Target, an HPt domain-containing protein from Mongoliitalea: MPINLNIIDVLAEGDIEFKNELVTALYNSLNEFKERYILGAREHDMAAIQEIRHKVKPSLSLFEMHELTRIVYEGKAILEENGFSPEFRDHLILFRQQVDQAIAYIKPLVEA

Starting nanobody (VHH), numbered sequentially along the chain: EVQLVESGGGLVQAGGSLRLSCVASGITISKRFIAWYRQPPGNERDWVATIYRGKSALADSVKGRFTVSRDNAKNTLYLQMNSLEPEDTATYYCWDFYGAIWGQGTLVTVSS

Folding the sequences together gives this model.
């Protein structure tokens, strides 16, 4: 399970509008994360990657997105030690796989 | 402009209590998903507590000791911290999910 939505269910207590708003916001946040992270990597823009990582990390923690979190921390370490290296390109493959998995998990909940 | 300002931190002995405040401007706190996070020295920020529409959720590490509440008239979120332990030493932050906005934090130091 790439996203734990239990906290939303606990807080919503059957408030469908609230749940839909949070799920949609998370979906938009994950798409923004993917877009800005990949663009930052393309442009070798470390500051842009740091900015979007900082923006998304509270959501990763809150929704217990453990695999994506692990991949993001590994990417941070690679970037700080080796820069935009072959190792970082390998990381981007794993990052894309994990963020796409999270987006695919939540997308049907937005569209329903 | 959205701003979150934390206050109420300080030095307290183990077993003591503190109440933190997060005053919001530029948003209506009752319509937002706002959370408390904390950053222990040398560590990442971890989720602590969330409140929405009078319902709250807390991290397992603080359940039974911390409570979260708000005063809509003052546009303020509170974190009541009881039975404080040295491990609770951290800078405490508010975070607005939709705006991805952090406050500047308030330092809590718990001494033995």
């Amino acid at each position: 399970m790439p996203i734990n939505l239990n906290i939303i269910d606990v807080l919503a207590e059957g408030d469908i509008e609230f749940k839909n708003e949070l799920v949609t916001a998370l979906y938009n946040s994950l798409n923004e994360f993917k877009e800005r992270y990949i663009l930052g990597a393309r442009e070798h823009d470390m500051a842009a990657i740091q900015e979007i990582r900082h923006k998304v990390k509270p959501s990763l923690s809150l929704f217990e997105m453990h695999e994506l979190t692990r991949i993001v921390y590994e990417g941070k370490a690679i970037l700080e030690e080796n820069g935009f290296s072959p190792e970082f390109r390998d990381h981007l493959i794993l990052f894309r796989q994990q963020v796409d998995q999270a987006i695919a998990y939540i997308k049907p909940l937005v569209e329903a | 402009e959205v701003q979150l300002v934390e206050s109420g931190g300080g030095l307290v002995q183990a077993g003591g209590s503190l109440r933190l405040s997060c005053v919001a401007s530029g948003i209506t706190i009752s319509k937002r998903f706002i959370a408390w996070y904390r950053q222990p020295p040398g560590n990442e920020r971890d989720w602590v507590a969330t409140i929405y529409r009078g319902k709250s959720a807390l991290a397992d590490s603080v359940k039974g000791r911390f409570t979260v509440s708000r005063d809509n008239a003052k546009n303020t979120l509170y974190l009541q911290m009881n039975s404080l332990e040295p491990e609770d030493t951290a800078t405490y932050y508010c975070w607005d999910f939709y705006g991805a906005i952090w406050g500047q934090g308030t330092l809590v130091t718990v001494s033995s």

All structures described here, and every gain, loss or lack of change in binding, come from computation rather than measurement.

## Variant 1: K55G/A100E

The starting nanobody is the first incumbent, the best design so far. Its CDR2 residue Lys55 rests against target Leu11 and forms a salt bridge with target Glu13, while Ala100 in CDR3 touches the target's own Lys55. Predicted binding is greatly reduced. The complex cannot be modelled reliably, and the effects of the swaps cannot be separated.

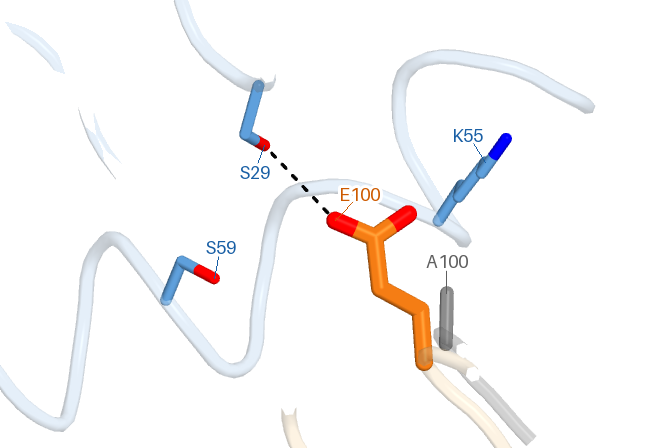
A100E near target Ser29, Lys55 and Ser59, with the old side chain gray, the new one orange and target residues blue. Each close-up shows one of several predicted models, with close polar atoms joined by dashes; some don't hold up in repeat predictions, and the text doesn't count them.

## Variant 2: K55G/S56T

Removal of the binder's Lys55 side chain is now paired with a swap at Ser56, which only grazes target Leu11. The variant ranks far worse than the incumbent, again without a dependable binding geometry. The shared K55G swap is the natural suspect, since glycine cannot pair with target Glu13.

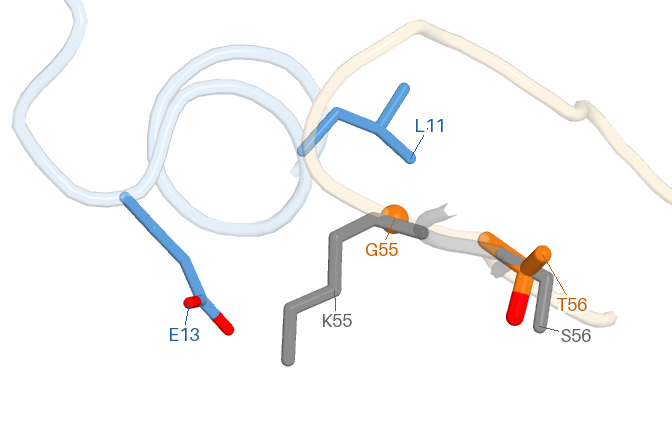
K55G/S56T superimposed on the incumbent's pose, near target Leu11 and Glu13.

## Variant 3: F33L/Y52N

Phe33 in CDR1 lies against target Leu11, Leu22 and Leu62, and Tyr52 in CDR2 against target Phe18. Replacing both rings is expected to reduce affinity. Asn52 still meets Phe18, but Leu33 reaches only Leu22, and binder Lys55 and Ala57 lose touch with target Leu11 and Ile7, respectively. The smaller side chains probably cover this hydrophobic surface less completely.

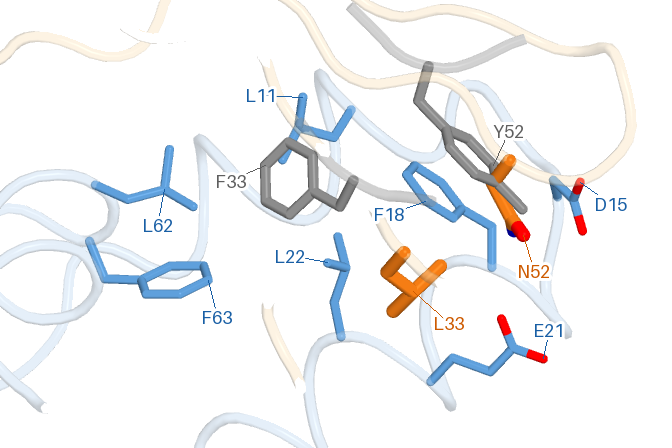
F33L/Y52N with target Leu11, Asp15, Phe18, Glu21, Leu22, Leu62 and Phe63.

## Variant 4: F33E

Here Phe33 alone is changed, putting a carboxylate where its ring meets the target's leucines. The calculation strongly disfavors the swap and yields no credible complex. Burying a charge among nonpolar side chains costs hydration without offering a partner, which likely accounts for the result.

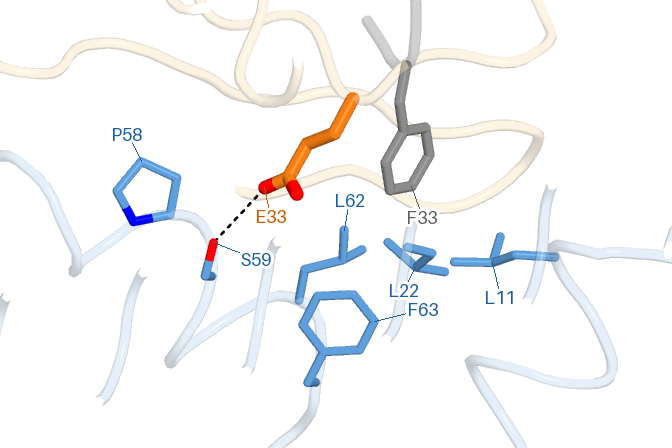
F33E among target Leu11, Leu22, Pro58, Ser59, Leu62 and Phe63.

## Variant 5: R53Y/K55Y

Tyrosines replace the CDR2 residues Arg53 and Lys55, which form salt bridges with target Asp15 and Glu13, respectively. This variant scores far below the incumbent, and its position on the target is uncertain. Bulky neutral rings may suit this acidic target loop poorly, though neither swap can be blamed individually.

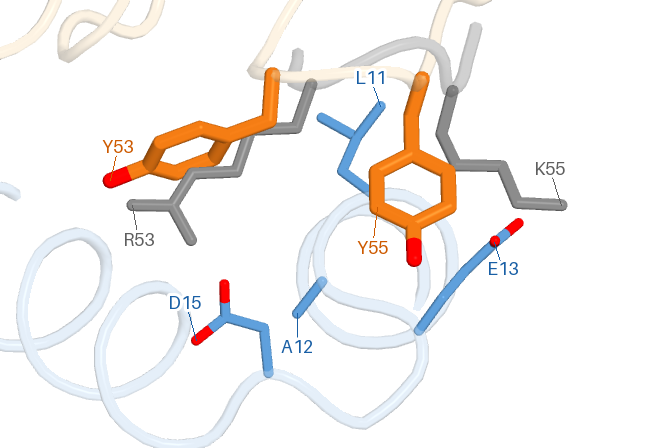
R53Y/K55Y beside target Leu11, Ala12, Glu13 and Asp15.

## Variant 6: K31N/Y52R

Lys31 in CDR1 has no lasting contact with the target, whereas Tyr52 leans on target Phe18. Predicted binding is essentially unchanged, and the incumbent stays. Asn31 also remains out of contact. Arg52 keeps Phe18 and adds a salt bridge to target Asp15, while binder Lys55 loses its contact with target Leu11. The gain and loss may offset each other.

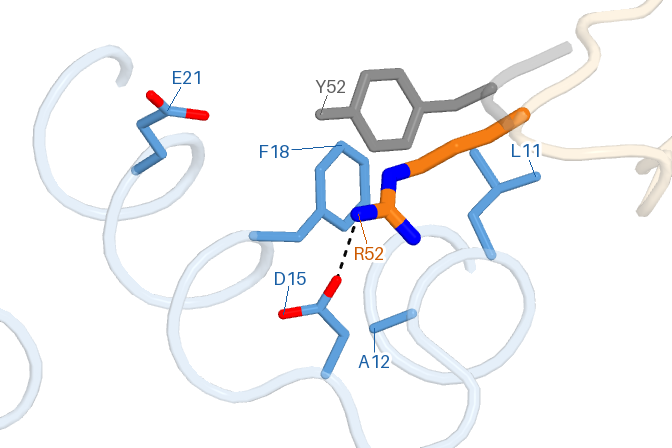
Y52R with target Leu11, Ala12, Asp15, Phe18 and Glu21.

## Variant 7: K55A/Y98I

Binder Lys55, the partner of target Glu13, is shortened to alanine, and the CDR3 residue Tyr98, which touches target Ala25, becomes isoleucine. The pair ranks worse. No reliable model of the complex emerges, so the missing charge, the missing ring or both could be responsible.

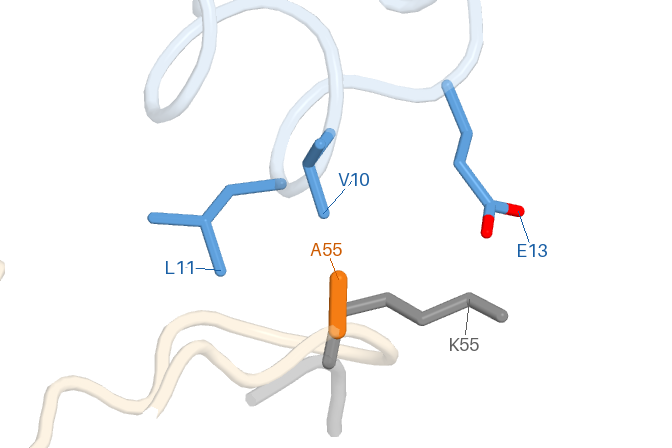
K55A superimposed on the incumbent's pose, near target Val10, Leu11 and Glu13.

## Variant 8: Y52R/A100E

These swaps replace Tyr52, next to target Phe18, and Ala100, next to target Lys55. Together they are expected to enhance affinity, and the variant becomes the incumbent. Glu100 forms a salt bridge with target Lys55. Arg52 pairs with target Asp15, lies against Leu11 and Phe18, and hydrogen-bonds to the Leu11 backbone, although binder Lys55 gives up Leu11. Since Y52R was neutral alongside K31N, the charge pairing at Glu100 plausibly contributes, but it is not tested alone.

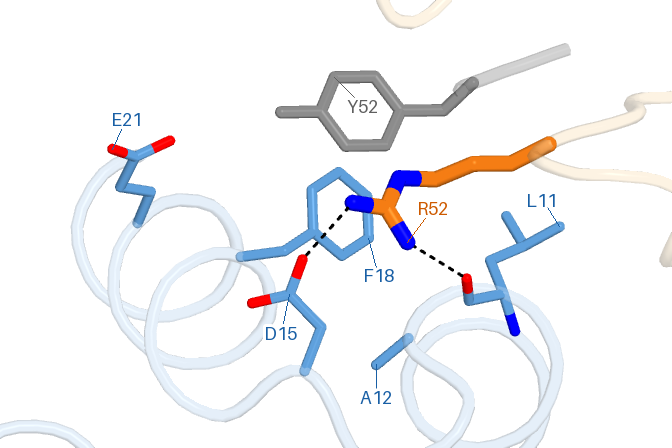
Y52R facing target Leu11, Ala12, Asp15, Phe18 and Glu21.

## Variant 9: Y98F

In the new incumbent, Tyr98 only brushes target Phe18, Glu21 and Leu22. Removing its hydroxyl improves predicted binding, and the swap is carried forward. Phe98 settles against Glu21, Leu22 and Ala25 on the target helix. Without a polar group that needs water or a hydrogen-bond partner, the ring can presumably sit closer to this surface.

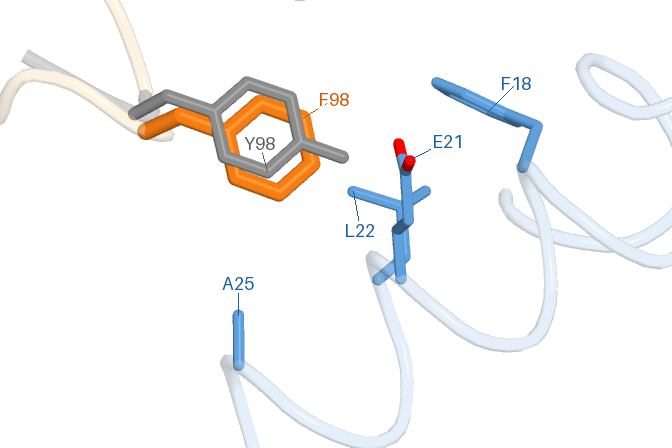
Y98F against target Phe18, Glu21, Leu22 and Ala25.

## Variant 10: K55F/F98Y

Phenylalanine replaces binder Lys55, which touches target Glu13, and the hydroxyl returns to the ring that lies on target Glu21, Leu22 and Ala25. The variant ranks far worse and cannot be placed with confidence. Reversing the previous gain probably explains part of the drop, and an uncharged ring beside Glu13 may add to it.

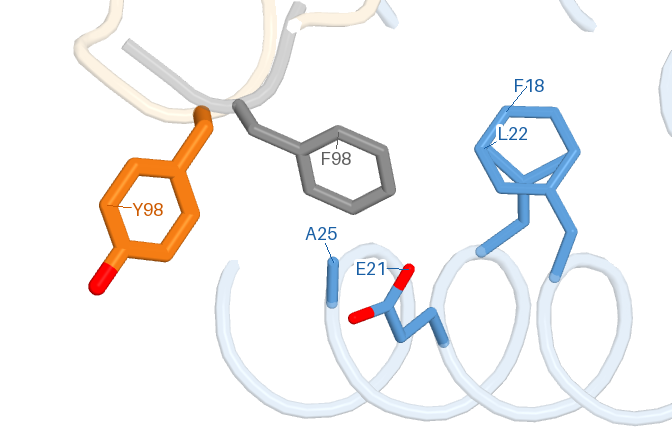
F98Y near target Phe18, Glu21, Leu22 and Ala25.

## Variant 11: R52K/R53H

Arg52 and Arg53 both form salt bridges with target Asp15, and Arg52 also contacts target Leu11 and Phe18. The double swap scores above the incumbent and replaces it. Lys52 retains nonpolar contact with Leu11 and Phe18, while His53 rests against Asp15 and hydrogen-bonds to it. Binder Lys55 packs less closely on target Glu13 but is salt-bridged to it. With the Asp15 salt bridges gone, the contacts do not readily explain the gain; less crowding of positive charge in CDR2 is one possibility.

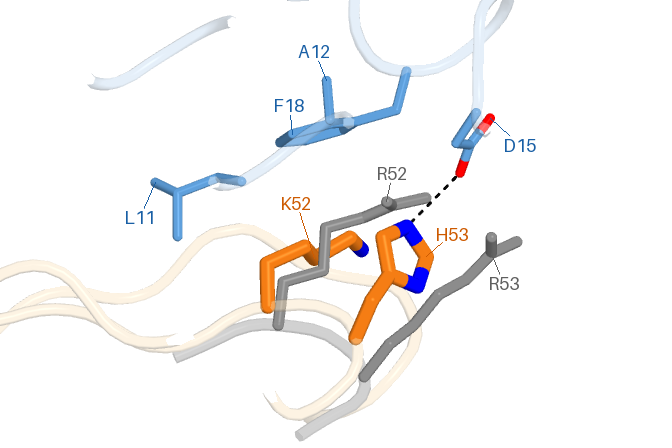
R52K/R53H with target Leu11, Ala12, Asp15 and Phe18.

## Variant 12: K55G

This single swap deletes the binder side chain that bridges to target Glu13. Predicted binding is sharply reduced, and no well-defined complex remains. The lysine itself therefore matters to the calculation, probably through its salt bridge, although glycine may also loosen the CDR2 loop.

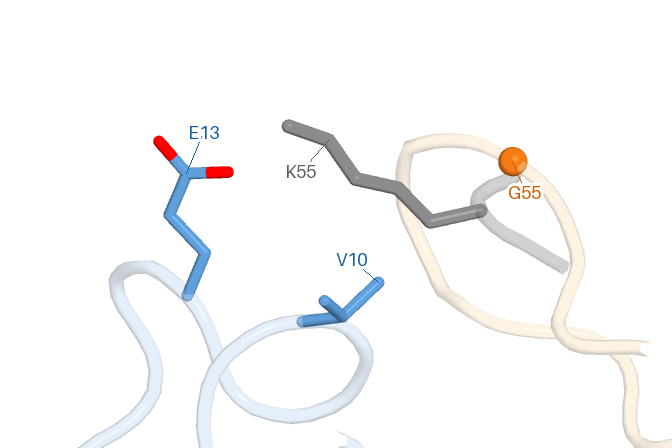
K55G superimposed on the incumbent's pose, near target Val10 and Glu13.

## Variant 13: F98T

Threonine replaces Phe98, whose ring now spans target Phe18, Glu21, Leu22 and Ala25. The variant scores far below the incumbent, with no trustworthy pose. A short, partly polar side chain is unlikely to cover this patch, consistent with a preference for a large nonpolar ring.

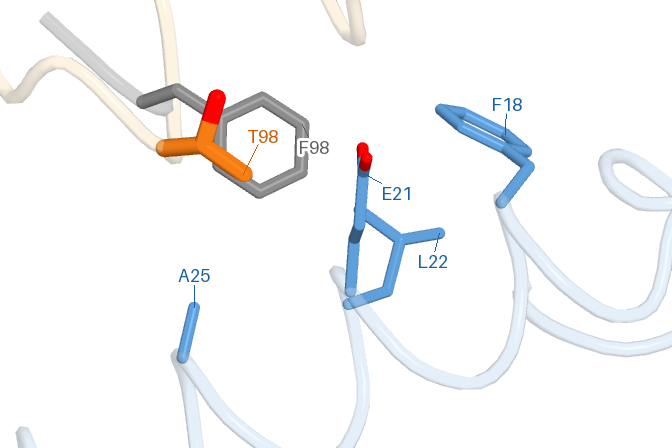
F98T beside target Phe18, Glu21, Leu22 and Ala25.

## Variant 14: K55S/A57I

In CDR2, Lys55 pairs with target Glu13 and Ala57 sits against target Ile7. Changing them to serine and isoleucine is expected to reduce affinity substantially, and the binding mode is unresolved. Loss of the lysine could be sufficient, so the result says little about whether position 57 has room for a larger residue.

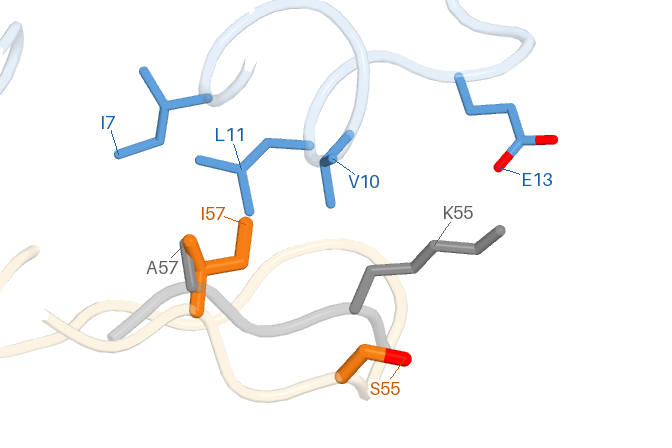
K55S/A57I superimposed on the incumbent's pose, near target Ile7, Val10, Leu11 and Glu13.

## Variant 15: H53N/K55I

The swaps alter His53, which touches and hydrogen-bonds to target Asp15, and binder Lys55, which bridges to target Glu13. The combination is disfavored by the calculation. Asn53 preserves the hydrogen bond but not the packing, Ile55 contacts target Val10 instead of Glu13, and Lys52 loses target Leu11. The new hydrophobic contact apparently does not make up for these losses.

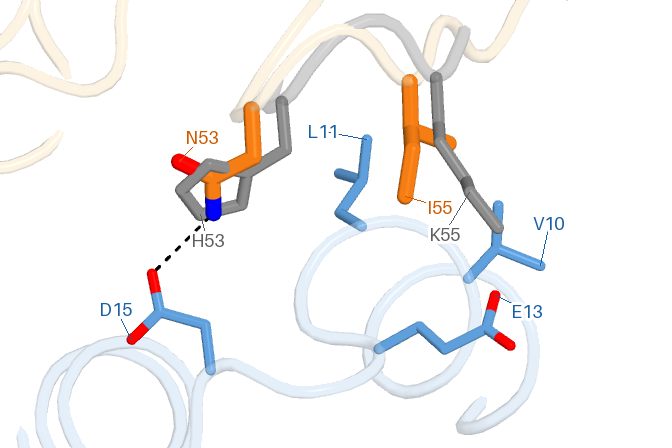
H53N/K55I with target Val10, Leu11, Glu13 and Asp15.

## Variant 16: S30E/R32A

Neither Ser30 nor Arg32, both in CDR1, makes a persistent contact with the target. The variant ranks better and takes over as incumbent. Glu30 and Ala32 also stay clear of the target, and the only added contact is between binder Lys55 and target Val10. Direct contacts thus explain little, though the more negative charge or a change in loop shape could act indirectly.

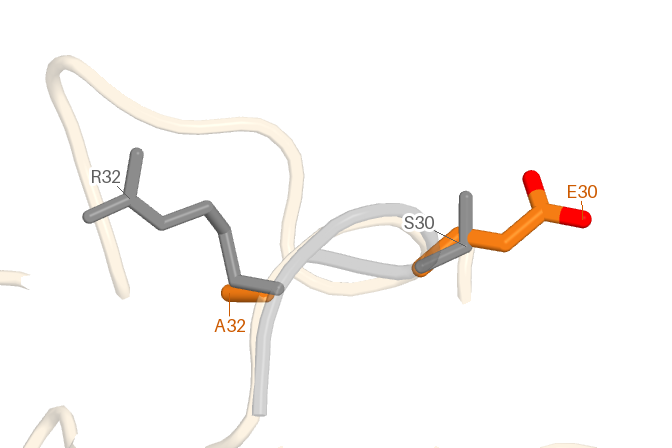
S30E/R32A, with no target residue near enough to be drawn.

## Variant 17: F33M

Methionine replaces Phe33, which now contacts target Leu11, Phe18, Leu22 and Leu62. The variant scores level with the incumbent and is not adopted. Met33 reaches the same residues, while His53 gains contact with target Ala12 and hydrogen bonds to the Leu11 and Ala12 backbone. A long, flexible nonpolar side chain seems able to stand in for the ring.

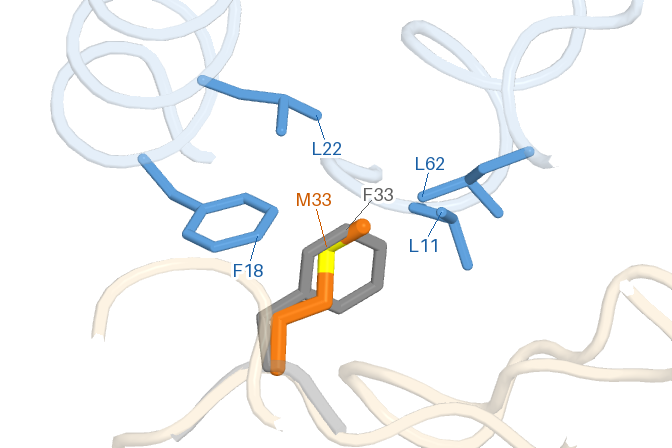
F33M among target Leu11, Phe18, Leu22 and Leu62.

## Variant 18: K52R/K55G

Lys52, against target Leu11 and Phe18, returns to arginine, and binder Lys55, which contacts target Val10 and Glu13, becomes glycine. Predicted binding is reduced. Arg52 keeps the nonpolar contacts and regains its salt bridge to target Asp15, but Gly55 only skims Val10 and Leu11. His53 also loses its hydrogen bond to Asp15, and framework Glu44 its salt bridge to target Lys76. A charge pair at Asp15 appears not to compensate for what is lost with the lysine.

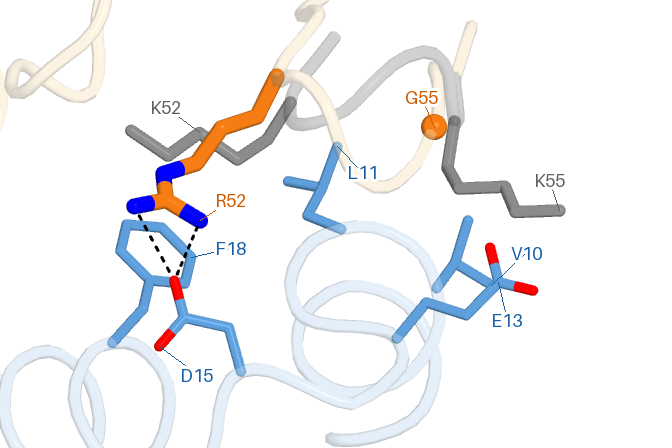
K52R/K55G with target Val10, Leu11, Glu13, Asp15 and Phe18.

## Variant 19: F33M/K55G

This variant changes both Phe33, in the target's leucine-rich patch, and binder Lys55, beside target Val10 and Glu13. It ranks far worse than the incumbent. Met33 holds only Leu11 and Leu22, and Gly55 hardly reaches Glu13. Binder Trp47 and His53 lose target Ile7 and Asp15, respectively, and Glu100 comes close to the like-charged target Glu32. Because F33M alone was neutral, K55G is the likelier cause, perhaps by letting the whole binder shift.

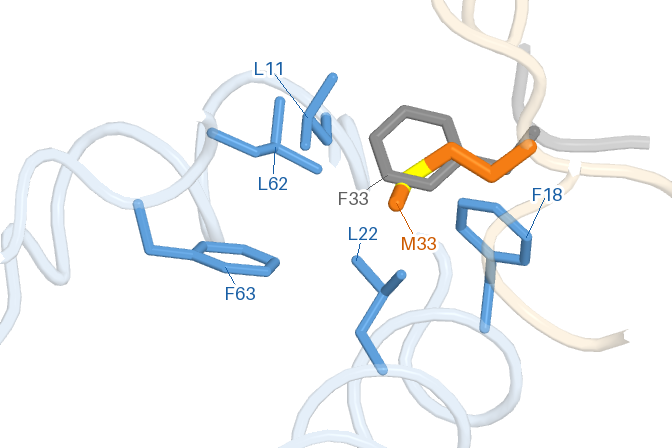
F33M near target Leu11, Phe18, Leu22, Leu62 and Phe63.

## Final design and target preferences

The best design is variant 16, which carries S30E/R32A/Y52K/R53H/Y98F/A100E relative to the start. It ranks far better than the starting nanobody, and its interface is predicted with confidence.

Final sequence: EVQLVESGGGLVQAGGSLRLSCVASGITIEKAFIAWYRQPPGNERDWVATIKHGKSALADSVKGRFTVSRDNAKNTLYLQMNSLEPEDTATYYCWDFFGEIWGQGTLVTVSS

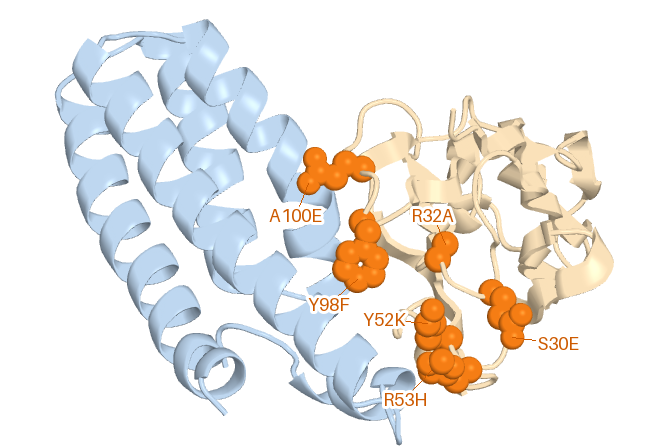
The final complex, with the target pale blue, the binder pale orange and side chains that differ from the start as orange spheres.

The predictions favor large nonpolar side chains over the target's helical surface. Binder position 33 takes phenylalanine, or comparably methionine, against target Leu11, Phe18, Leu22 and Leu62. Position 98 does best with phenylalanine along target Phe18, Glu21, Leu22 and Ala25. Binder Phe97 and Trp47 extend this cover, while Tyr37, Trp95 and Trp102 surround target Pro58, although none of these was varied.

Around this core, the predictions favor polar residues matched to the target's charges. The clearest is binder Lys55 opposite target Glu13, since every variant lacking it ranks worse. Binder Lys52 over target Leu11 and Phe18, together with His53 hydrogen-bonded to Asp15, is preferred to a pair of arginines. The binder's acidic Glu100 faces target Lys55, and its unvaried Glu44 meets target Lys57 and Lys76. Glu30 and Ala32 are favored together without touching the target.

The swaps to avoid, by these predictions, are those that remove binder Lys55, put an acidic residue at position 33, or give position 98 a hydroxyl or a short polar side chain.